The target is the phage gp6-like head-tail connector protein from Lactobacillales.

Target sequence: MESYLKEFKERNQIFHSSDDDSIKEQLNDSFEDIRTLIGDFDPKVYRKGKELVFERTRYVRNEALEYFYPNFQQSIMDASIDISGGEGFGNTP

Starting binder: SSEEIVEILLHAGEILMNEAMPKVEGDRLIIKAFNILMKGVKEVKSDPGSEEAKKLLKESIEILKELAKIFKEAGEEELAKEIEEVVKKLESQ

A model of the two together, with the target as the first chain:
Amino acid sequence: MESYLKEFKERNQIFHSSDDDSIKEQLNDSFEDIRTLIGDFDPKVYRKGKELVFERTRYVRNEALEYFYPNFQQSIMDASIDISGGEGFGNTP
Amino acid sequence: SSEEIVEILLHAGEILMNEAMPKVEGDRLIIKAFNILMKGVKEVKSDPGSEEAKKLLKESIEILKELAKIFKEAGEEELAKEIEEVVKKLESQ
Repeated sequence: MESYLKEFKERNQIFHSSDDDSIKEQLNDSFEDIRTLIGDFDPKVYRKGKELVFERTRYVRNEALEYFYPNFQQSIMDASIDISGGEGFGNTP
Repeated sequence: SSEEIVEILLHAGEILMNEAMPKVEGDRLIIKAFNILMKGVKEVKSDPGSEEAKKLLKESIEILKELAKIFKEAGEEELAKEIEEVVKKLESQ
């Protein structure tokens, strides 16, 4: 997830580097949490999974993580079903 | 019918994301239950009469009963009642 730090910062208009280490850790924590919920995926291939990681990280940074799950419940459920069928591995058009 | 089972399993997943996860972020039992439910959705949709579908349905009922008990003991009476109602619907299938 470290390679996504620049993209995350650009999307969230973070123009300094003082939080880079914490953002990297939060991105890694978010990836592990999302992977546990929906199953293994490659963020380069499965964009929905990457978007969930970014959104969870944004909610963590806003101290609002408890609202992430209900706000994204449909996306989480759709992703879990996609991956369990192999669709989250990039096999589905 | 298999369509009714799928709807019930999806509804259970919604309860877990909307109501359970916000109360106990990252709880292993909730995550395990969610994974079983989503695997059940996929399997019942693709092969409703399979031994795997029957196993996942049984596992879903068992883990939901365990969650309902835990939430009731924790004072989450309304959440426990919602989960028990889902279990009742699944058992009637």

Every structure and outcome described here is a computed prediction, and none has been measured.

## Round 1: Glu25 and Val41

The binder takes aspartate in place of Glu25, a loop residue touching target Leu65 and hydrogen-bonding to Glu66's backbone, and threonine in place of Val41, which meets target Ile81. Introducing these changes decreases predicted affinity, so the starting design stays. No reliable binding arrangement emerges. Aspartate may keep the repulsion with target Glu66, while threonine makes a hydrophobic contact more polar.

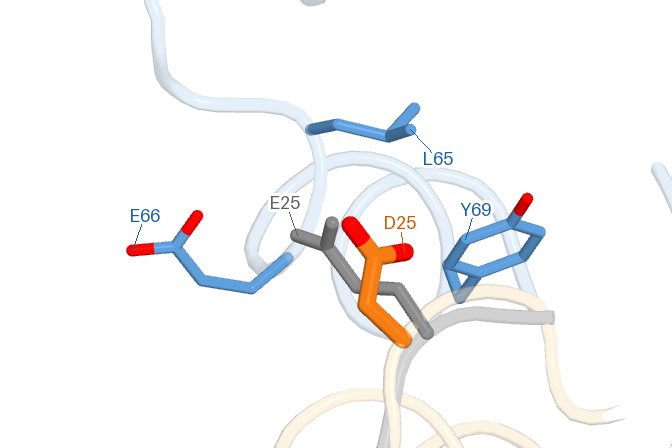
Aspartate (orange) in place of binder Glu25 (gray), with target Leu65, Glu66 and Tyr69 (blue). The close-ups each come from a single predicted structure, whose polar contacts are dashed; the discussion ignores those that don't recur across predictions.

## Round 2: Ile30 and Ile31

The binder's second helix takes threonine in place of Ile30, which has no stable target contact, and serine in place of Ile31, which touches target Thr36. Under these changes, predicted affinity moves upward, and both are kept. Ser31 hydrogen-bonds to target Asp33 and touches Thr36 and Leu37, while binder Thr30 remains unengaged. The new hydrogen bond may help, though neither change is tested alone.

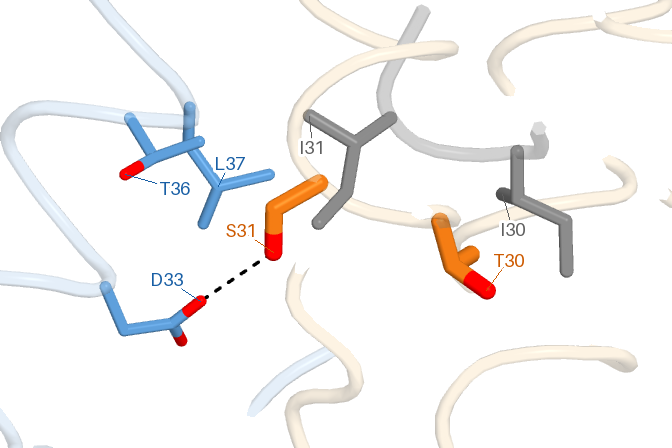
Serine and threonine in place of binder Ile31 and Ile30, with target Asp33, Thr36 and Leu37.

## Round 3: Leu10 and Lys42

Glutamate goes in place of Leu10, which meets target Met77 from the binder's first helix. Phenylalanine goes in place of Lys42, which touches target Ser84 and Gly85 from the second and hydrogen-bonds to Ser84's backbone. The pair makes predicted binding stronger and is carried forward. Both new residues touch the same partners, without the hydrogen bond. A flat ring may cover these small target residues better than a flexible, charged chain.

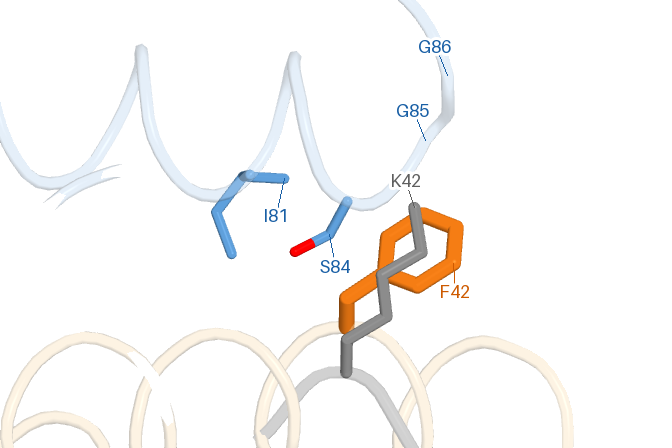
Phenylalanine in place of binder Lys42, with target Ile81, Ser84 and Gly85.

## Round 4: Gly13 and Glu25

The binder takes alanine in place of Gly13, which has no lasting target contact, and valine in place of Glu25, beside target Leu65 and Glu66. The predicted affinity exceeds that of the best design so far, and both changes stay. Val25 keeps those contacts, while binder Glu14 now reaches target Met77 and binder Met38 reaches target Ile81. Valine probably relieves the charge repulsion that aspartate would retain, and Ala13, still outside the interface, may steady the first helix.

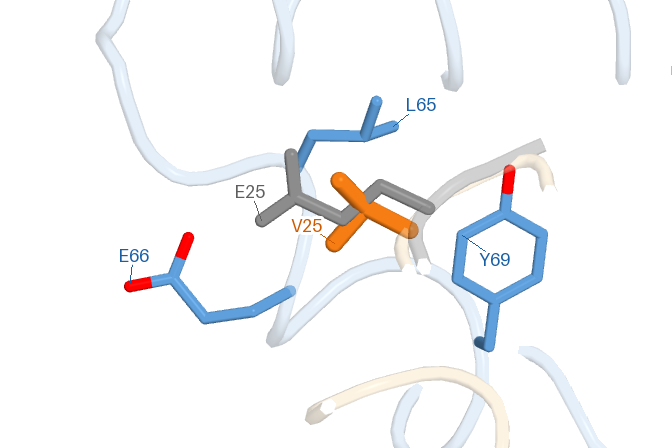
Valine in place of binder Glu25, with target Leu65, Glu66 and Tyr69.

## Round 5: Arg28 and Phe42

The binder's second helix receives alanine in place of Arg28, which grazes target Thr36, and tyrosine in place of Phe42, which now covers target Ile81, Ser84 and Gly85. In prediction, this pair greatly underperforms the best design so far and is dropped. The binder cannot be placed with confidence. Tyrosine's hydroxyl may fit poorly, or arginine may matter more than its faint contact suggests.

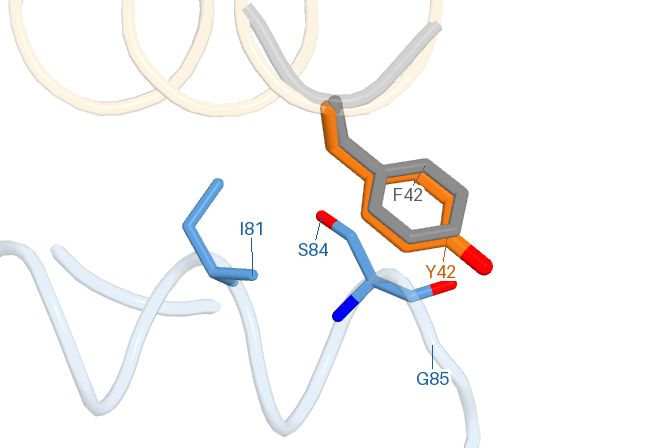
Tyrosine in place of binder Phe42, overlaid on the earlier complex, with target Ile81, Ser84 and Gly85.

## Round 6: Phe34 and Lys39

Leucine goes in place of binder Phe34, which lies against target Leu37, Ile76 and Met77, and tyrosine in place of Lys39, which brushes target Ser84. The mutant is predicted to be strongly affinity-reducing and is discarded. Tyr39 touches target Ile38, Ser80 and Ser84 and bonds to Ile38's backbone, but Leu34 retains only target Leu37, and binder Glu10 and Glu14 lose their contacts. Leucine may be too small to span this hydrophobic patch.

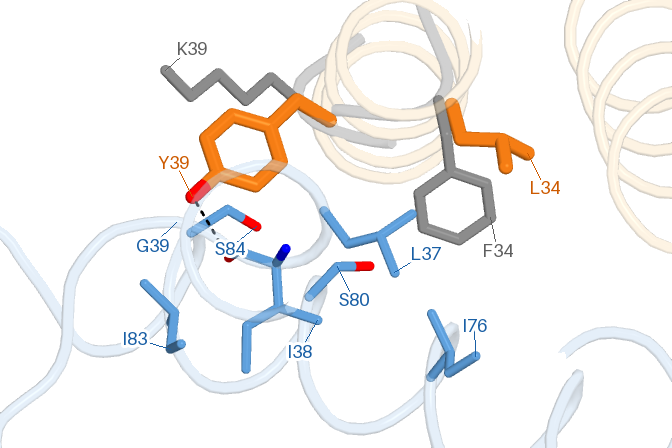
Tyrosine and leucine in place of binder Lys39 and Phe34, with target Leu37, Ile38, Ile76, Ser80 and Ser84.

## Round 7: Asn18 and Gly26

The binder takes phenylalanine in place of Asn18, which hydrogen-bonds to target Gln73, and valine in place of loop residue Gly26, whose backbone bonds to target Tyr69. Introducing them decreases predicted affinity, and neither is kept. Phe18 rests on target Pro70 and Gln73, but both hydrogen bonds disappear, as do binder Val25's contacts. The loop may need glycine's freedom to bend.

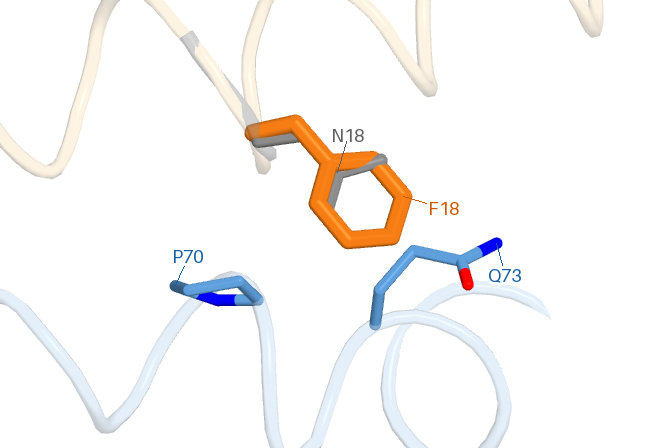
Phenylalanine in place of binder Asn18, with target Pro70 and Gln73.

## Round 8: Glu10 and Met17

The binder's first helix receives aspartate in place of Glu10, which touches target Met77, and glycine in place of Met17, which nestles among target Leu37, Tyr69, Gln73 and Ile76. Under these changes, computed affinity moves sharply downward, and both are dropped. No dependable complex emerges. Glycine probably empties a central hydrophobic site and loosens the helix, though the shorter aspartate may contribute.

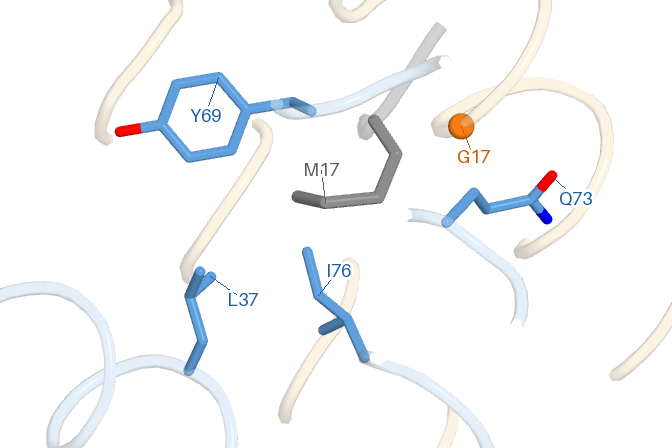
Glycine in place of binder Met17, with target Leu37, Tyr69, Gln73 and Ile76.

## Round 9: Met21 and Arg28

Alanine goes in place of binder Met21, which leans on target Tyr69, and lysine in place of Arg28, which skims target Thr36. The pair makes predicted binding much weaker and is set aside. The binder's placement is uncertain. Alanine may leave the tyrosine ring uncovered, but Arg28 is also replaced in round 5's large loss, so either change could be responsible.

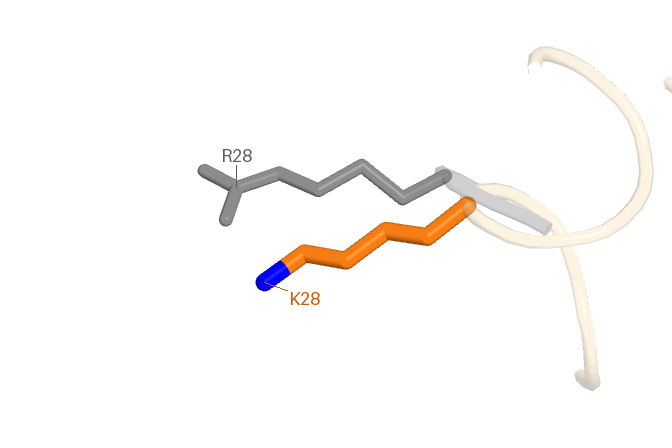
Lysine in place of binder Arg28, overlaid on the earlier complex, with no target residue near enough to draw.

## Round 10: Glu14 and Asn35

The binder takes glutamine in place of Glu14, which touches target Gln73 and Met77, and serine in place of Asn35, which hydrogen-bonds to the backbone of target Leu37. The predicted affinity roughly equals that of the best design so far, which stays. Gln14 keeps target Met77, and Ser35 touches target Leu37 without the hydrogen bond, suggesting that this bond is dispensable.

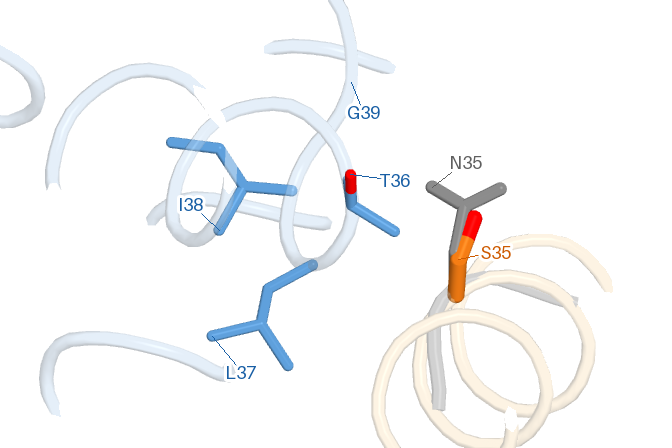
Serine in place of binder Asn35, with target Thr36, Leu37, Ile38 and Gly39.

## Round 11: Met17 and Ser31

Tyrosine goes in place of both binder Met17, amid target Leu37, Tyr69, Gln73 and Ile76, and binder Ser31, beside target Asp33, Thr36 and Leu37. This variant is predicted to fall far short of the best design so far and is dropped. It finds no convincing position on the target, perhaps because one or both sites cannot accommodate a bulky, rigid ring.

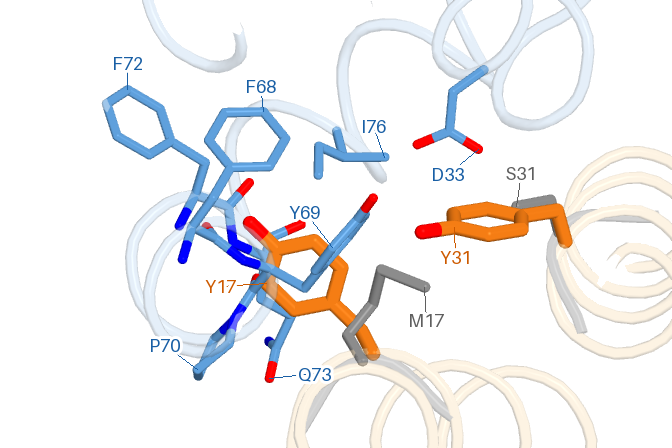
Tyrosines in place of binder Ser31 and Met17, overlaid on the earlier complex, with target Asp33, Tyr69, Gln73 and Ile76.

## Round 12: Met17 and Ser31 again

At the same sites, the binder takes leucine in place of Met17 and methionine in place of Ser31. These make predicted binding little different and are not adopted. Leu17 keeps all of Met17's partners, and Met31 touches target Asp33, Thr36 and Leu37. The hydrogen bonds from binder positions 26 and 31 vanish, while Arg28 gains one to target Thr36. Both sites seem to tolerate nonaromatic side chains that can adjust their shape.

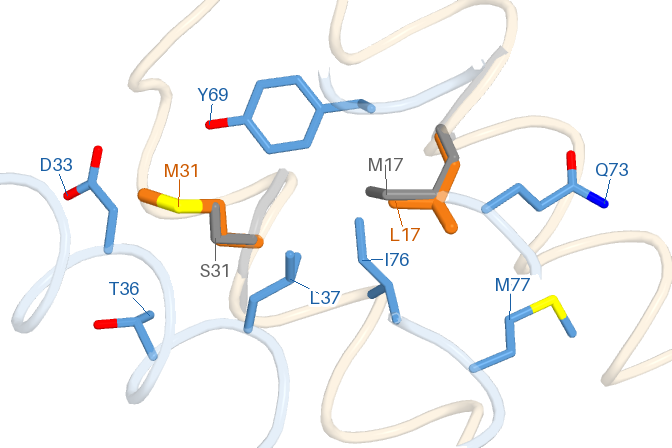
Leucine and methionine in place of binder Met17 and Ser31, with target Asp33, Leu37, Tyr69 and Ile76.

## Round 13: Asn35 and Phe42

Arginine goes in place of binder Asn35, bonded to target Leu37's backbone, and lysine in place of Phe42, over target Ile81, Ser84 and Gly85. Introducing them decreases modelled affinity, so neither stays. Arg35 hydrogen-bonds to target Ser80, Ser84 and Ile38's backbone, while Lys42 loses target Gly85. The added bonds may not repay the cost of pulling charged groups from water and losing the ring.

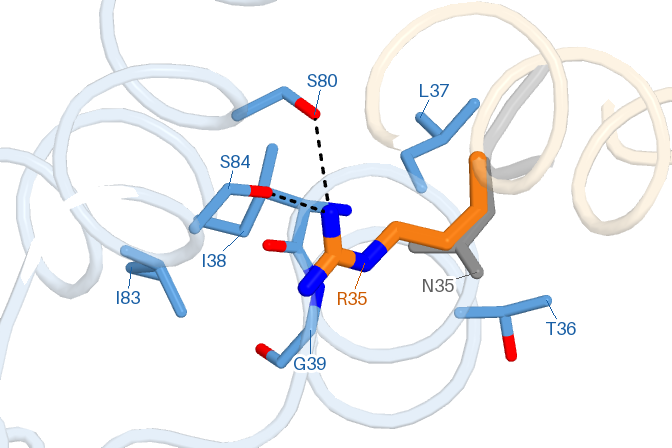
Arginine in place of binder Asn35, with target Leu37, Ile38, Ser80 and Ser84.

## Round 14: Phe34 and Asn35

Arginine in place of binder Asn35 now comes with tyrosine in place of Phe34, which contacts target Leu37, Ile76 and Met77. Under this pair, predicted affinity moves downward, and both are dropped. Arg35 again forms hydrogen bonds and Tyr34 bonds to target Met77's backbone, but binder Glu10 and Glu14 lose touch with that methionine. The hydroxyl may disturb hydrophobic packing, or arginine may itself be unfavorable.

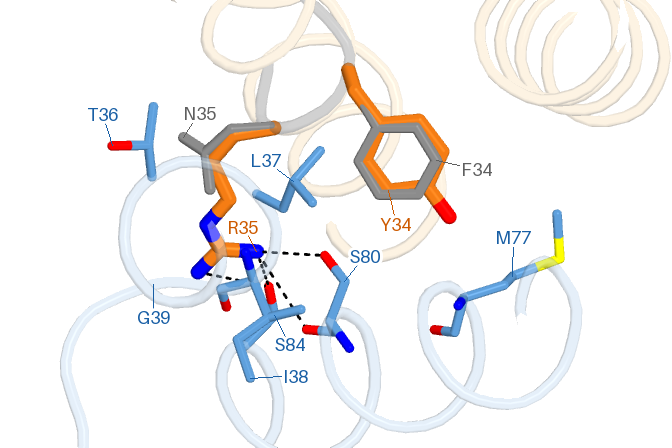
Arginine and tyrosine in place of binder Asn35 and Phe34, with target Leu37, Ile38, Met77 and Ser80.

## Round 15: Glu14 and Pro22

The binder's first helix takes aspartate in place of both Glu14, against target Gln73 and Met77, and Pro22, against target Pro70. This makes predicted binding far weaker and is discarded. No trustworthy arrangement results. Asp14 may be too short to reach its partners, and Asp22 could bring negative charge near target Glu66.

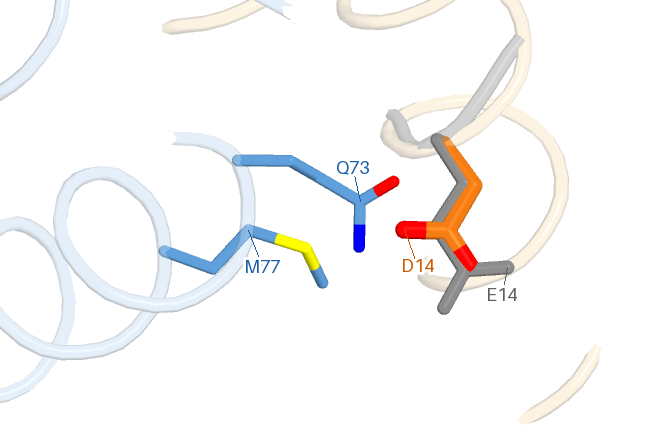
Aspartate in place of binder Glu14, overlaid on the earlier complex, with target Gln73 and Met77.

## Round 16: Pro22 and Lys39

Isoleucine goes in place of binder Pro22, which meets target Pro70, and glutamine in place of Lys39, which just reaches target Ser84. The predicted affinity trails far behind that of the best design so far, which stays. The complex is too uncertain for contacts to explain this. Both replacements of Pro22 accompany large losses, so proline may shape the approach to the loop.

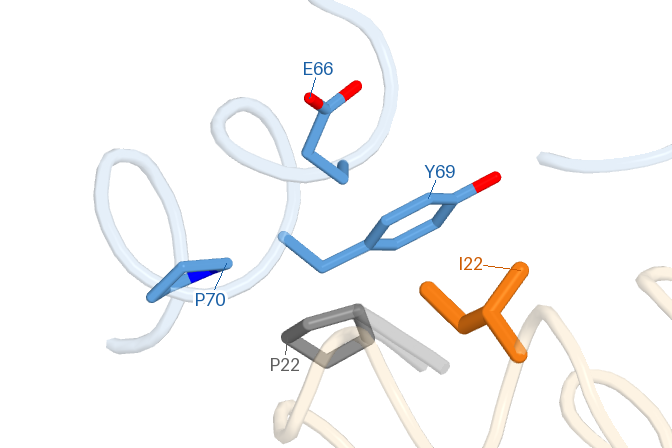
Isoleucine in place of binder Pro22, overlaid on the earlier complex, with target Glu66, Tyr69 and Pro70.

## Round 17: Met38 and Phe42

The binder takes arginine in place of Met38, which rests on target Met77, Ser80 and Ile81, and lysine in place of Phe42, one turn along. In prediction, the pair heavily underperforms the best design so far and is dropped. Arg38 only brushes those partners, Lys42 holds only target Ser84, and binder Glu10 and Glu14 disengage. Charged side chains probably suit this largely nonpolar stretch poorly.

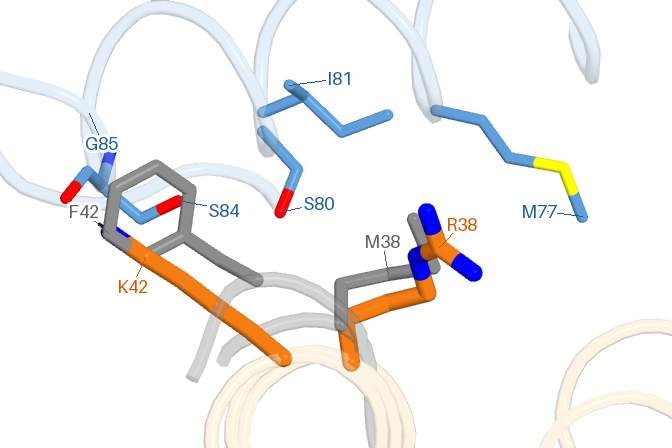
Arginine and lysine in place of binder Met38 and Phe42, with target Met77, Ser80, Ile81 and Ser84.

## Round 18: Asn35 and Phe42 again

Lysine goes in place of both binder Asn35, bonded to target Leu37, and binder Phe42, over target Ile81, Ser84 and Gly85. The prediction classes this mutant as strongly affinity-reducing, and it is discarded. Lys35 touches only target Thr36, and Lys42 misses target Ile81. Every return to lysine at position 42 fares worse, suggesting that the ring matters, though that change never comes alone.

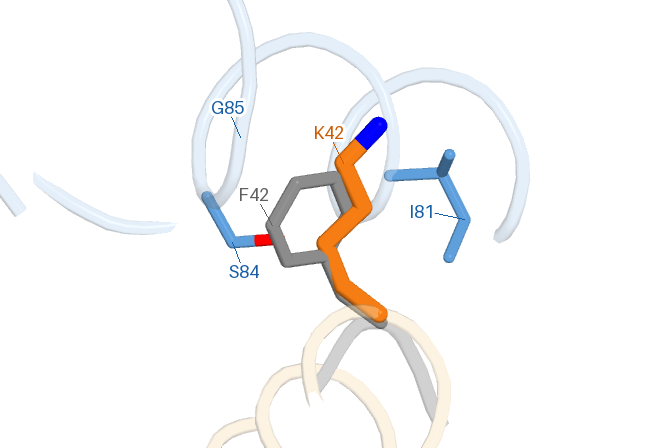
Lysine in place of binder Phe42, with target Ile81, Ser84 and Gly85.

## Round 19: Gly26 and Lys39

The binder takes asparagine in place of Gly26, whose backbone bonds to target Tyr69, and histidine in place of Lys39, which grazes target Ser84. Introducing them decreases predicted affinity, and neither is kept. His39 hydrogen-bonds to target Ser84, but Asn26 makes no stable contact. Round 12 loses the same backbone bond at no net cost, so glycine's flexibility may matter more than its bond.

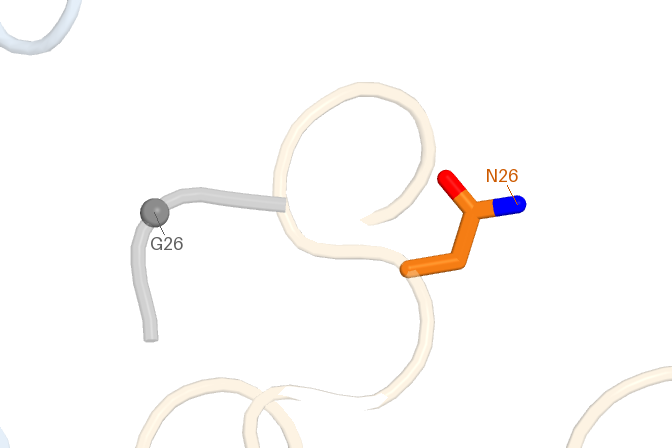
Asparagine in place of binder Gly26, with the earlier binder overlaid on the new complex and no target residue near enough to draw.

## What this target wants

The best design overall comes from round 4 and is predicted to bind far better than the start. It carries Glu10, Ala13, Val25, Thr30, Ser31 and Phe42.

Final binder: SSEEIVEILEHAAEILMNEAMPKVVGDRLTSKAFNILMKGVFEVKSDPGSEEAKKLLKESIEILKELAKIFKEAGEEELAKEIEEVVKKLESQ

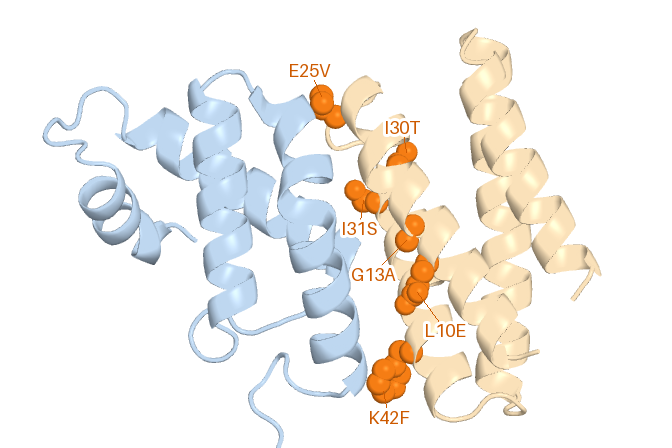
The final complex, with the target pale blue, the binder pale orange and side chains that differ from the start as orange spheres.

Because changes come in pairs, the preferences of single positions are inferred. The predictions favor a hydrophobic core in which binder Met17, Met21, Phe34, Met38, Val41 and Phe42 cover target Leu37, Tyr69, Ile76, Met77 and Ile81. Methionine or leucine suits position 17, methionine suits 21 and 38, and phenylalanine is preferred to tyrosine at 34 and 42.

Around that core, the predictions favor a binder with the reach of glutamate or glutamine at 14, asparagine at 18, proline at 22, glycine at 26, and uncharged valine at 25, facing target Glu66. Serine or methionine fits 31 and a small polar residue fits 35, while Arg28 and Lys39 are best retained despite their faint contacts.

The predictions disfavor negative charge near target Glu66, very small side chains at binder positions 17 and 21, tyrosines at 17 and 31, and long, positively charged residues at 35, 38 and 42. Extra hydrogen bonds are not expected to make up for lost hydrophobic packing.